# Swapping residues in a nanobody against a Streptomyces WD40 repeat protein

The target is a WD40 repeat domain-containing protein from Streptomyces, possibly just one domain of it.

Target sequence: MVVISPDGTWLATGGDDGRVWIWDAATGRTTATLTGHTGSVTAVAISPDGTQLATVSNDRTVLIWDRSSGDLVTAMRTEGALRALKWTPGGDGLAAGGDLGLYLYDFDPGVQPTS

Starting nanobody, numbered sequentially along the chain: QVQLQESGGGLVMTGGSLRLSCAVSGRTDSVNLMAWFRQAPGKEREFVSGMNLRLDSTYSADSVKDRFTISRDKTKNTVYLQMNSLKPEDTAVYYCAAKRTKGGVLFEEDDKYDYWGQGTQVTVSS

Predicted starting complex, target first:
Amino acid sequence: MVVISPDGTWLATGGDDGRVWIWDAATGRTTATLTGHTGSVTAVAISPDGTQLATVSNDRTVLIWDRSSGDLVTAMRTEGALRALKWTPGGDGLAAGGDLGLYLYDFDPGVQPTS
Amino acid sequence: QVQLQESGGGLVMTGGSLRLSCAVSGRTDSVNLMAWFRQAPGKEREFVSGMNLRLDSTYSADSVKDRFTISRDKTKNTVYLQMNSLKPEDTAVYYCAAKRTKGGVLFEEDDKYDYWGQGTQVTVSS
Repeated sequence: MVVISPDGTWLATGGDDGRVWIWDAATGRTTATLTGHTGSVTAVAISPDGTQLATVSNDRTVLIWDRSSGDLVTAMRTEGALRALKWTPGGDGLAAGGDLGLYLYDFDPGVQPTS
Repeated sequence: QVQLQESGGGLVMTGGSLRLSCAVSGRTDSVNLMAWFRQAPGKEREFVSGMNLRLDSTYSADSVKDRFTISRDKTKNTVYLQMNSLKPEDTAVYYCAAKRTKGGVLFEEDDKYDYWGQGTQVTVSS
């Protein structure tokens, strides 16, 4: 899976080894690797303002990453495997779907995306 | 404060090997991201290989991934770069760099690193 940042300058991909790769869109070269998942990354989504990434994995977690620092912002355990992930248009929530249904997560309003 | 000291550079023939060392001292708490960069004359500094010490995860640039291996010695606070099958295009000053991080990140961008050594010259002759 490949996701493109809102401004088109970078991309994110998830791998079978649990790594999330960040790419420079102009050169096609990697710029960073985010590690923390212990199973295959099944979905990746970039927040509307481009400041955060959400990742889901067969390790039954959802991780939220700060794009700039690469640090983990939030970790959430899920009840089943998730395969789909999408931020709300405002960036204040995240929808995730998988074998057990749809999950909706709300975030602190203080991290609202810009348009 | 974190101090980095590289050693192990020198002159070597094409096809030869060198092992670079980077000794880490000072306030080393949370110094978990270490990387090697290199700069050849007239070129920009480029990423060679990196290691996140918290997870022992590594990544090397495509141009060196089959020939260079980053590793560490926990007991000596030292990170190594084993360079095999050296080519003239590997000639450069090699720099050790470090960043405090609590995550499992591996950055390839040099502006993400806060601490730098003075560099060690590697020259590969034909």

Every structure and every effect on binding described here was computed rather than measured.

## CDR3 and the target surface around S69 and T35

The first variant was K99R, at a CDR3 lysine that had no steady contact with the target. Predicted affinity fell sharply, and the complex could no longer be modelled with confidence. Contacts do not explain this, though the bulkier arginine may have disturbed the loop.

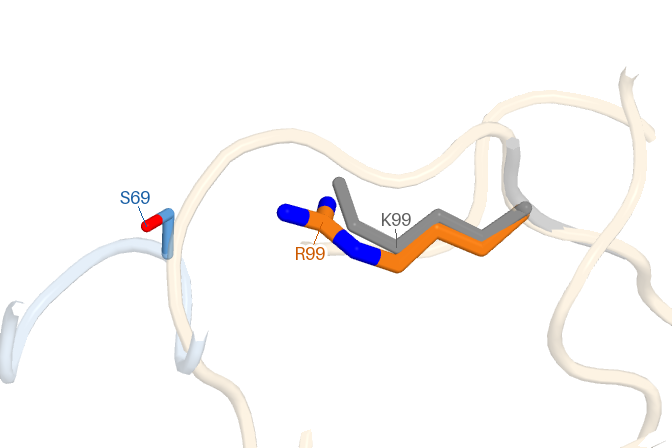
K99R near target S69, overlaid on the earlier pose, with the old side chain gray, the new one orange and target residues blue. Each close-up shows one of several predicted models, with close polar atoms joined by dashes; the discussion ignores those that don't recur across predictions.

F107V changed a CDR3 ring that rested against target A32, S69 and G70. The modelled interface deteriorated badly, leaving no reliable pose. Valine is short and branches close to the backbone, so it probably could not cover the same patch.

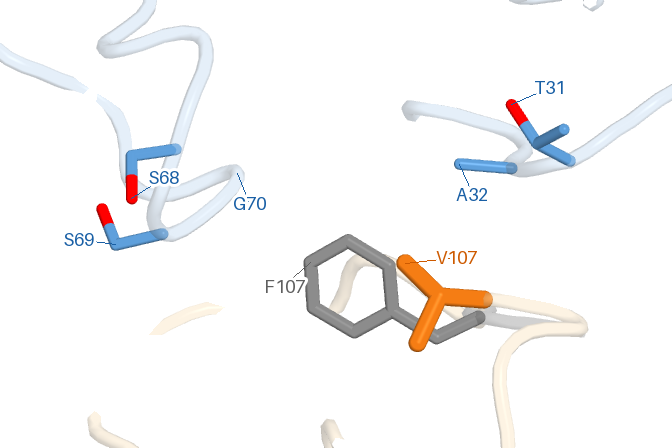
F107V overlaid on the earlier pose, beside target A32, S69 and G70.

Next came G104I, at a CDR3 glycine whose backbone made two hydrogen bonds to target T35. Predicted affinity dropped steeply, and the binder's placement became uncertain. Glycine allows close approaches and unusual backbone angles, either of which isoleucine could have prevented.

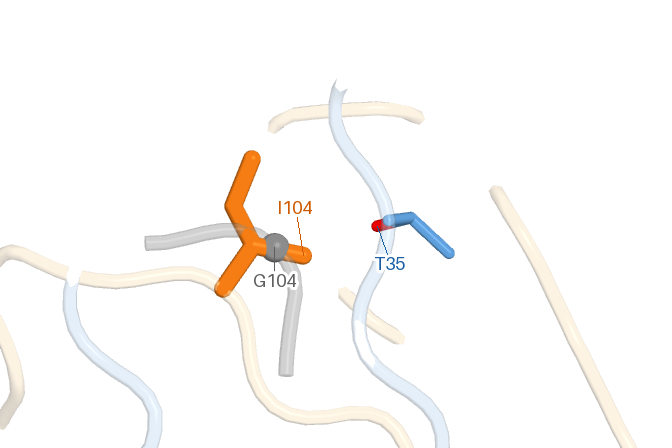
G104I overlaid on the earlier pose, beside target T35.

## CDR2 at target T35

L55D replaced a CDR2 leucine that leaned on target T35. The modelled interface improved, and this variant became the running best. The aspartate formed a hydrogen bond to T35. Threonine offers a hydroxyl as well as a methyl group, and a short acceptor seems to have suited it better than a purely nonpolar neighbor.

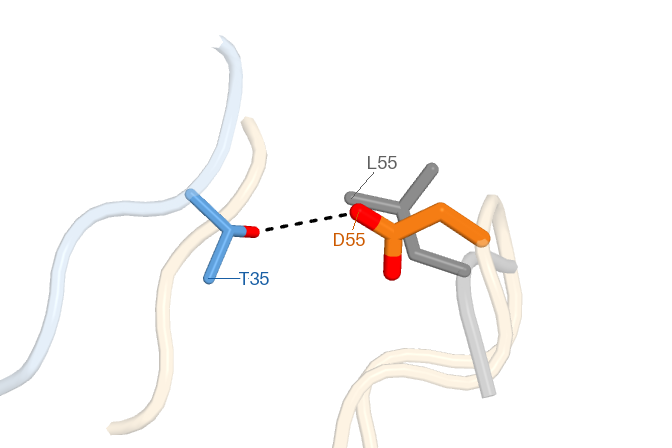
L55D beside target T35.

## CDR3 along target residues 30 to 33

One variant combined L106I, F107H and E108T. Binder L106 had a backbone-to-backbone hydrogen bond with target T33, and F107 covered target A32, S69 and G70. Binder E108 touched target T30 and T31, hydrogen-bonding to T30 and pairing backbones with T31.

Predicted affinity rose, so all three swaps joined D55 in the running best. I106 kept the backbone bond and added packing against T33, while H107 hydrogen-bonded to the backbone of S69. T108 kept the pairing and packing with T31, and its side chain bonded to the backbones of T30 and T31. Binder Y59 also settled against target T30. Isoleucine and threonine favor extended backbones, which may have helped CDR3 lie along the target strand, but no single swap can be credited from this variant.

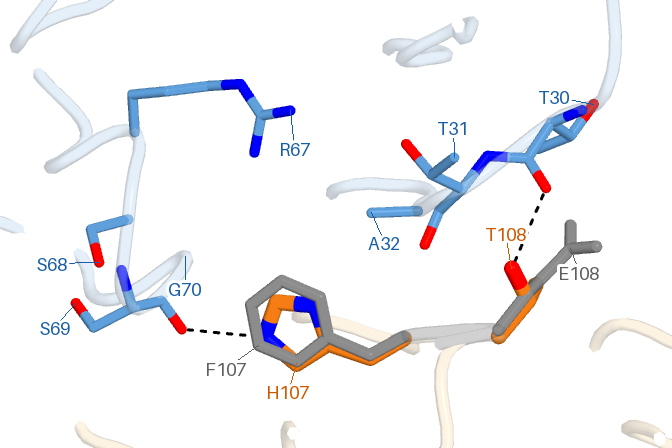
F107H and E108T near target T30 to A32 and R67 to G70.

T108N, E109N and K112A were then tried together in CDR3. T108 held target T30 and T31 as just described, E109 rested on T31, and K112 hydrogen-bonded to the backbone of target S68. The modelled interface deteriorated severely, with no dependable pose. Altering three nearby contacts may have loosened this end of the loop, although their separate effects were unclear.

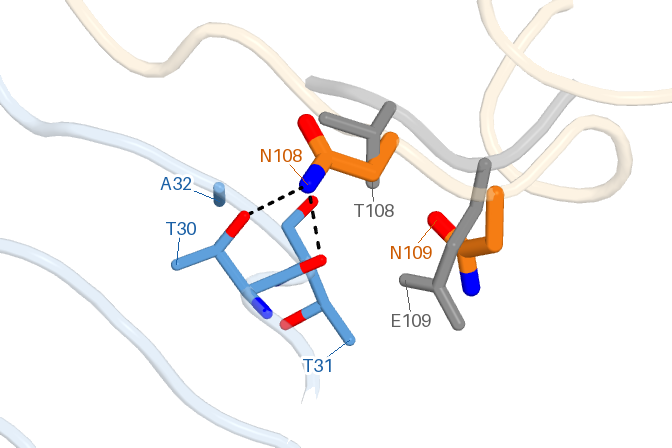
T108N and E109N beside target T30, T31 and A32.

## Backbone contacts in CDR2 and CDR3

T58Y changed a CDR2 residue that hydrogen-bonded to target R19 through its backbone. Predicted affinity held about level, and the swap was not kept. Tyrosine made the same bond, suggesting that the side chain mattered little here.

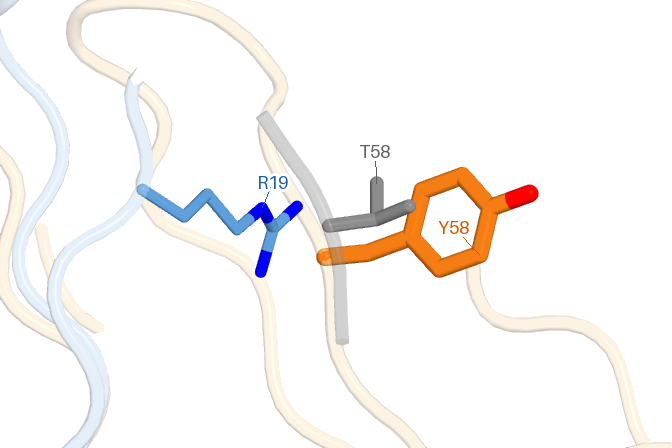
T58Y beside target R19.

In CDR3, I106P replaced the isoleucine that paired backbones with target T33 and pressed against it. There was a large fall in predicted affinity, and no trustworthy pose emerged. Proline has no amide hydrogen to donate and restricts the backbone, so it likely disrupted the strand-like pairing.

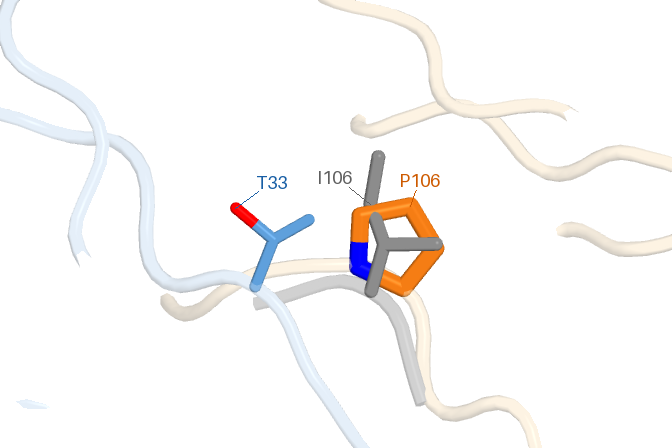
I106P overlaid on the earlier pose, beside target T33.

K102R involved a CDR3 lysine that lay against target D71 and hydrogen-bonded to it through the backbone. The modelled interface was essentially unchanged, so lysine stayed. Arginine retained both contacts, as one might expect from another long, positive side chain.

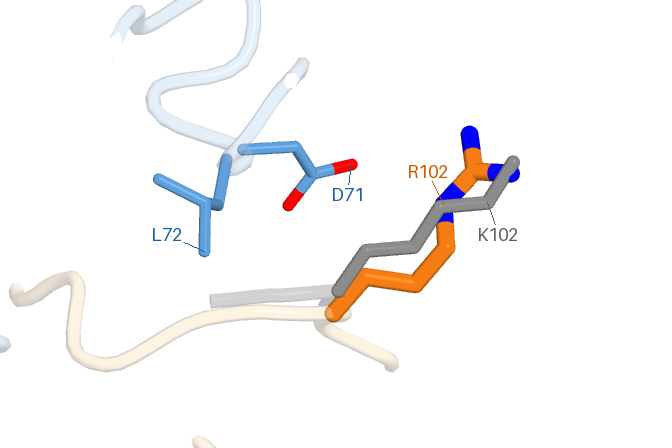
K102R beside target D71 and L72.

## The surface around target W21 and T30

Y59E replaced the CDR2 tyrosine that sat against target W21 and T30. Predicted affinity fell a long way. The glutamate formed a salt bridge with target R19, but the ring's contacts disappeared, as did the packing of binder I106 against target T33. An exposed charge pair was apparently poor compensation for an aromatic ring on tryptophan.

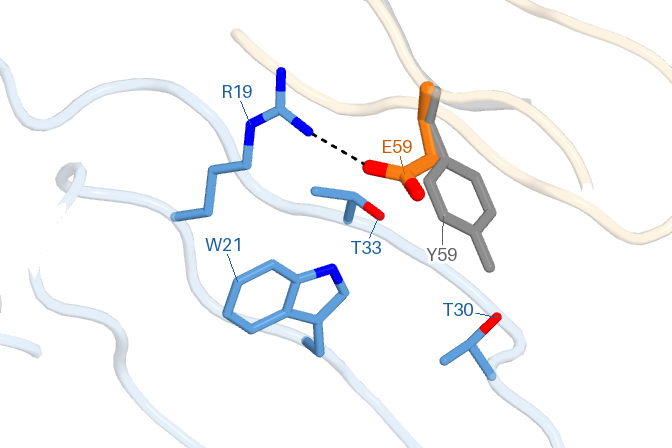
Y59E among target R19, W21, T30 and T33.

T108N was next tried alone, at the CDR3 threonine that bonded to the backbones of target T30 and T31. The modelled interface deteriorated, and threonine was retained. Asparagine still paired backbones with T31, touched it and hydrogen-bonded to T30. However, the side-chain bond to the T31 backbone was gone, and binder Y59 lost contact with T30. Threonine's compact hydroxyl probably fitted this spot better. The milder result also suggests that E109N, K112A or both contributed to the earlier triple variant's loss.

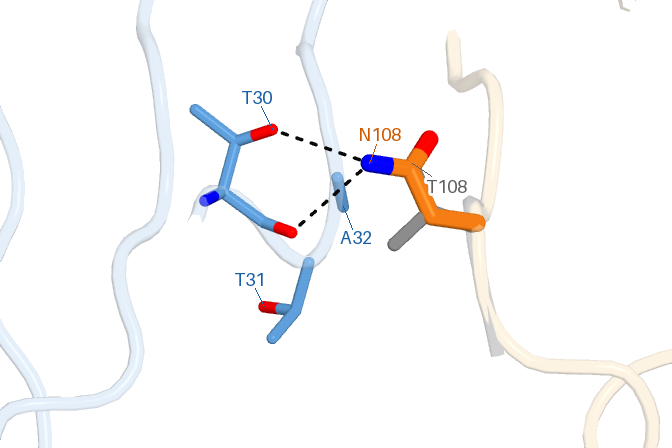
T108N beside target T30, T31 and A32.

## CDR3 position 99

K99R was tried again, now on the running best carrying D55, I106, H107 and T108, where the lysine only grazed target S69. Predicted affinity rose, and R99 was carried forward. Arginine also only brushed S69, but binder K102 gained a backbone-to-backbone hydrogen bond with target L72. The benefit may therefore have come indirectly, through the loop's shape. Since the same swap had been very unfavorable in the starting design, its effect seems to have depended on the other residues present.

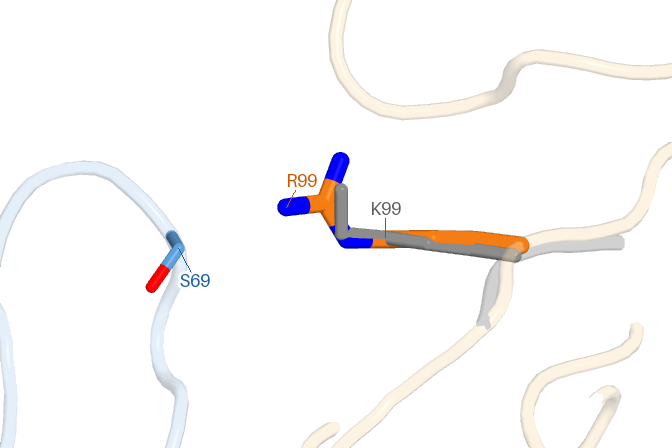
K99R near target S69.

R99E then reversed the charge at this position, which had only that faint contact with target S69. The modelled interface deteriorated heavily and lost its well-defined pose. Direct contacts explain little here. Glutamate may have reshaped the loop or been repelled by acidic residues in the area, such as target D71.

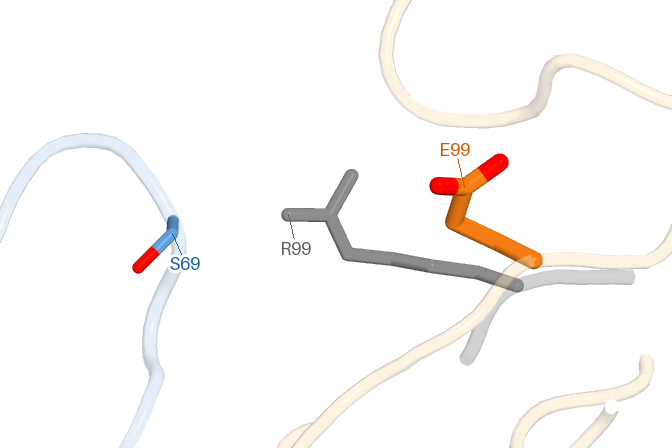
R99E near target S69.

## Both loops around target T33 to T35

D55Y, S57D and K102L were introduced together. In CDR2, D55 and S57 both hydrogen-bonded to target T35, and S57 also nestled against it. In CDR3, K102 lay on target D71 and used its backbone to bond with D71 and L72. Predicted affinity plunged, and the binder could not be placed reliably. Changing both small polar partners of T35 and removing a positive charge beside D71 are plausible causes, but their shares cannot be separated.

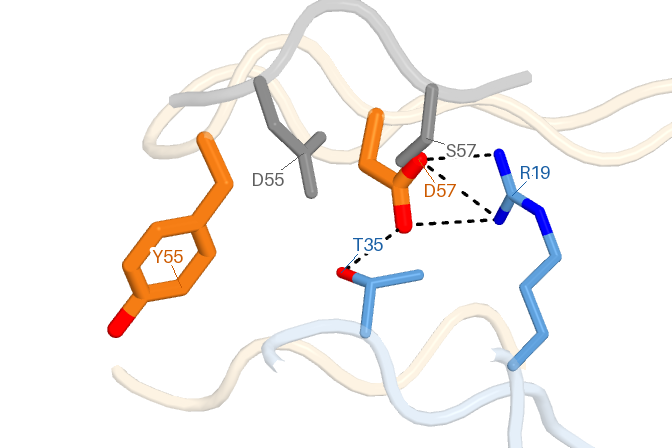
D55Y and S57D near target R19 and T35.

I106V removed one carbon from the CDR3 side chain lying against target T33, at a residue also paired with that threonine's backbone. The modelled interface deteriorated greatly, without a credible pose. Valine branches as isoleucine does, so strand preference alone was apparently insufficient. The extra carbon may have supplied needed packing.

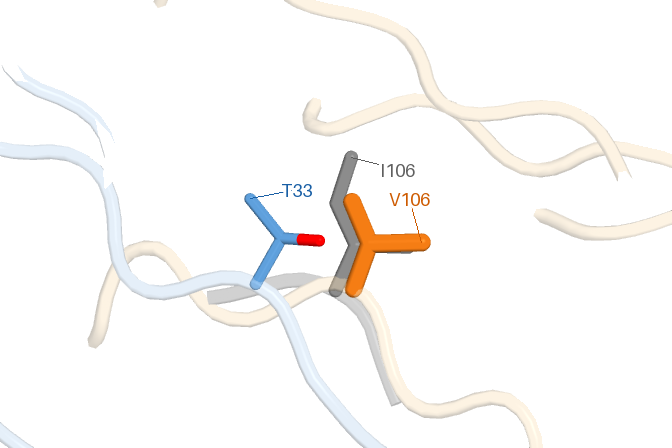
I106V beside target T33.

Another variant combined D55T, S57N and V105F. Binder D55 and S57 were the CDR2 hydrogen-bond partners of target T35, while V105 in CDR3 fitted against target L34 and G70. Predicted affinity fell steeply, and no convincing pose was found. Phenylalanine may have crowded the space filled by valine, or the CDR2 swaps may have spoiled the bonds to T35. None was tested alone.

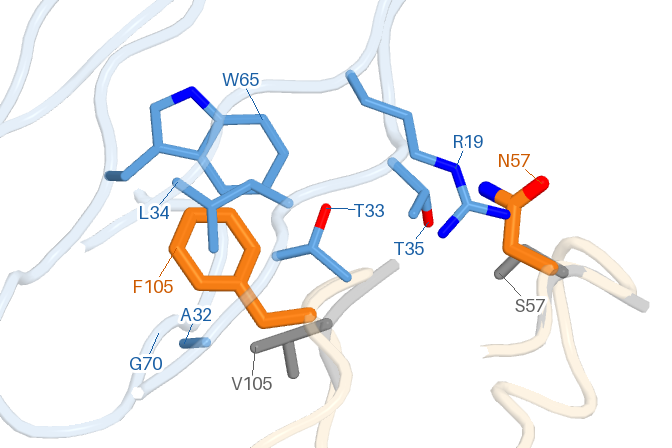
V105F and S57N overlaid on the earlier pose, near target R19, A32 to T35, W65 and G70.

I106L restored the starting residue at the CDR3 position that paired with and lay against target T33. The result was a large drop in predicted affinity. Leucine kept both kinds of contact, so they do not account for the loss. Together with the valine result, this suggests that the loop now needed both isoleucine's size and its branching near the backbone.

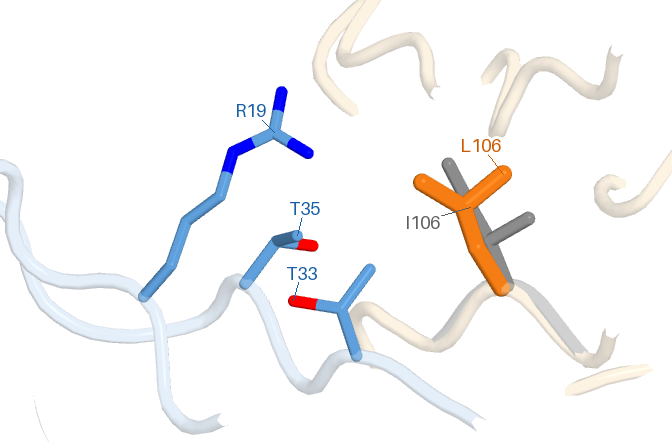
I106L near target R19, T33 and T35.

## CDR2 at target W21 and R19

Y59E was repeated with R99 in place, again replacing the ring that rested on target W21 and T30. The modelled interface deteriorated, though less than on the earlier attempt. Glutamate formed the salt bridge with target R19 and this time also touched target T33, while binder I106 again lost its packing there. In both backgrounds, the aromatic contact appeared to be worth more than the charge pair.

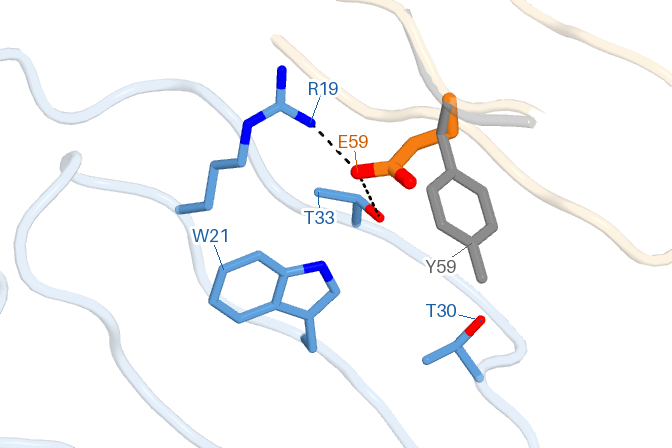
Y59E among target R19, W21, T30 and T33.

## What this target wants from a binder

The best design overall carried L55D, K99R, L106I, F107H and E108T. Its predicted affinity was far above that of the start, and its interface was modelled with confidence.

Final sequence: QVQLQESGGGLVMTGGSLRLSCAVSGRTDSVNLMAWFRQAPGKEREFVSGMNLRDDSTYSADSVKDRFTISRDKTKNTVYLQMNSLKPEDTAVYYCAARRTKGGVIHTEDDKYDYWGQGTQVTVSS

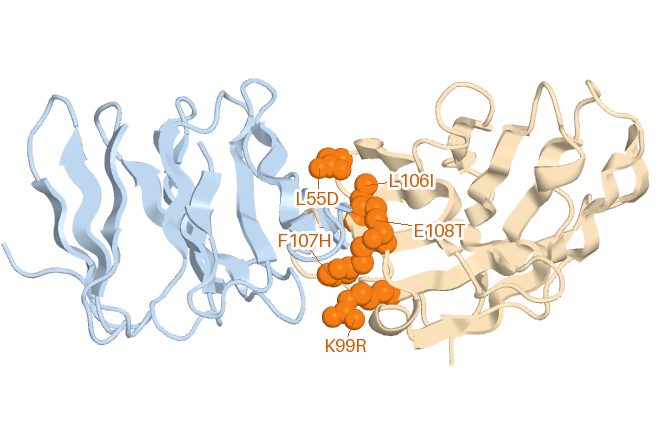
The final complex, with the target pale blue, the binder pale orange and the side chains that differ from the start as orange spheres.

The predictions favor a CDR3 that runs along the target's backbone, with binder G104, I106 and T108 pairing with target T35, T33 and T31. They favor glycine at 104, isoleucine at 106 and threonine at 108. Binder V105 supplies a compact hydrophobic contact with target L34 and G70, and H107 offers a ring that can hydrogen-bond to the backbone of target S69. Lysine or arginine suits 102, beside target D71. Arginine at 99 was favored only once the earlier swaps were in place.

In CDR2, the predictions favor small polar partners for target T35, namely D55 and the existing S57, and the aromatic Y59 against target W21 and T30. Position 58 binds through its backbone in the models and accepted either threonine or tyrosine.

The predictions argue against bulk at 104, valine at 107, asparagine at 108, a negative charge at 99, and trading the ring at 59 for a salt bridge. At 106 they disfavor proline and even the close relatives valine and leucine, so a conservative swap should not be assumed harmless along this strand.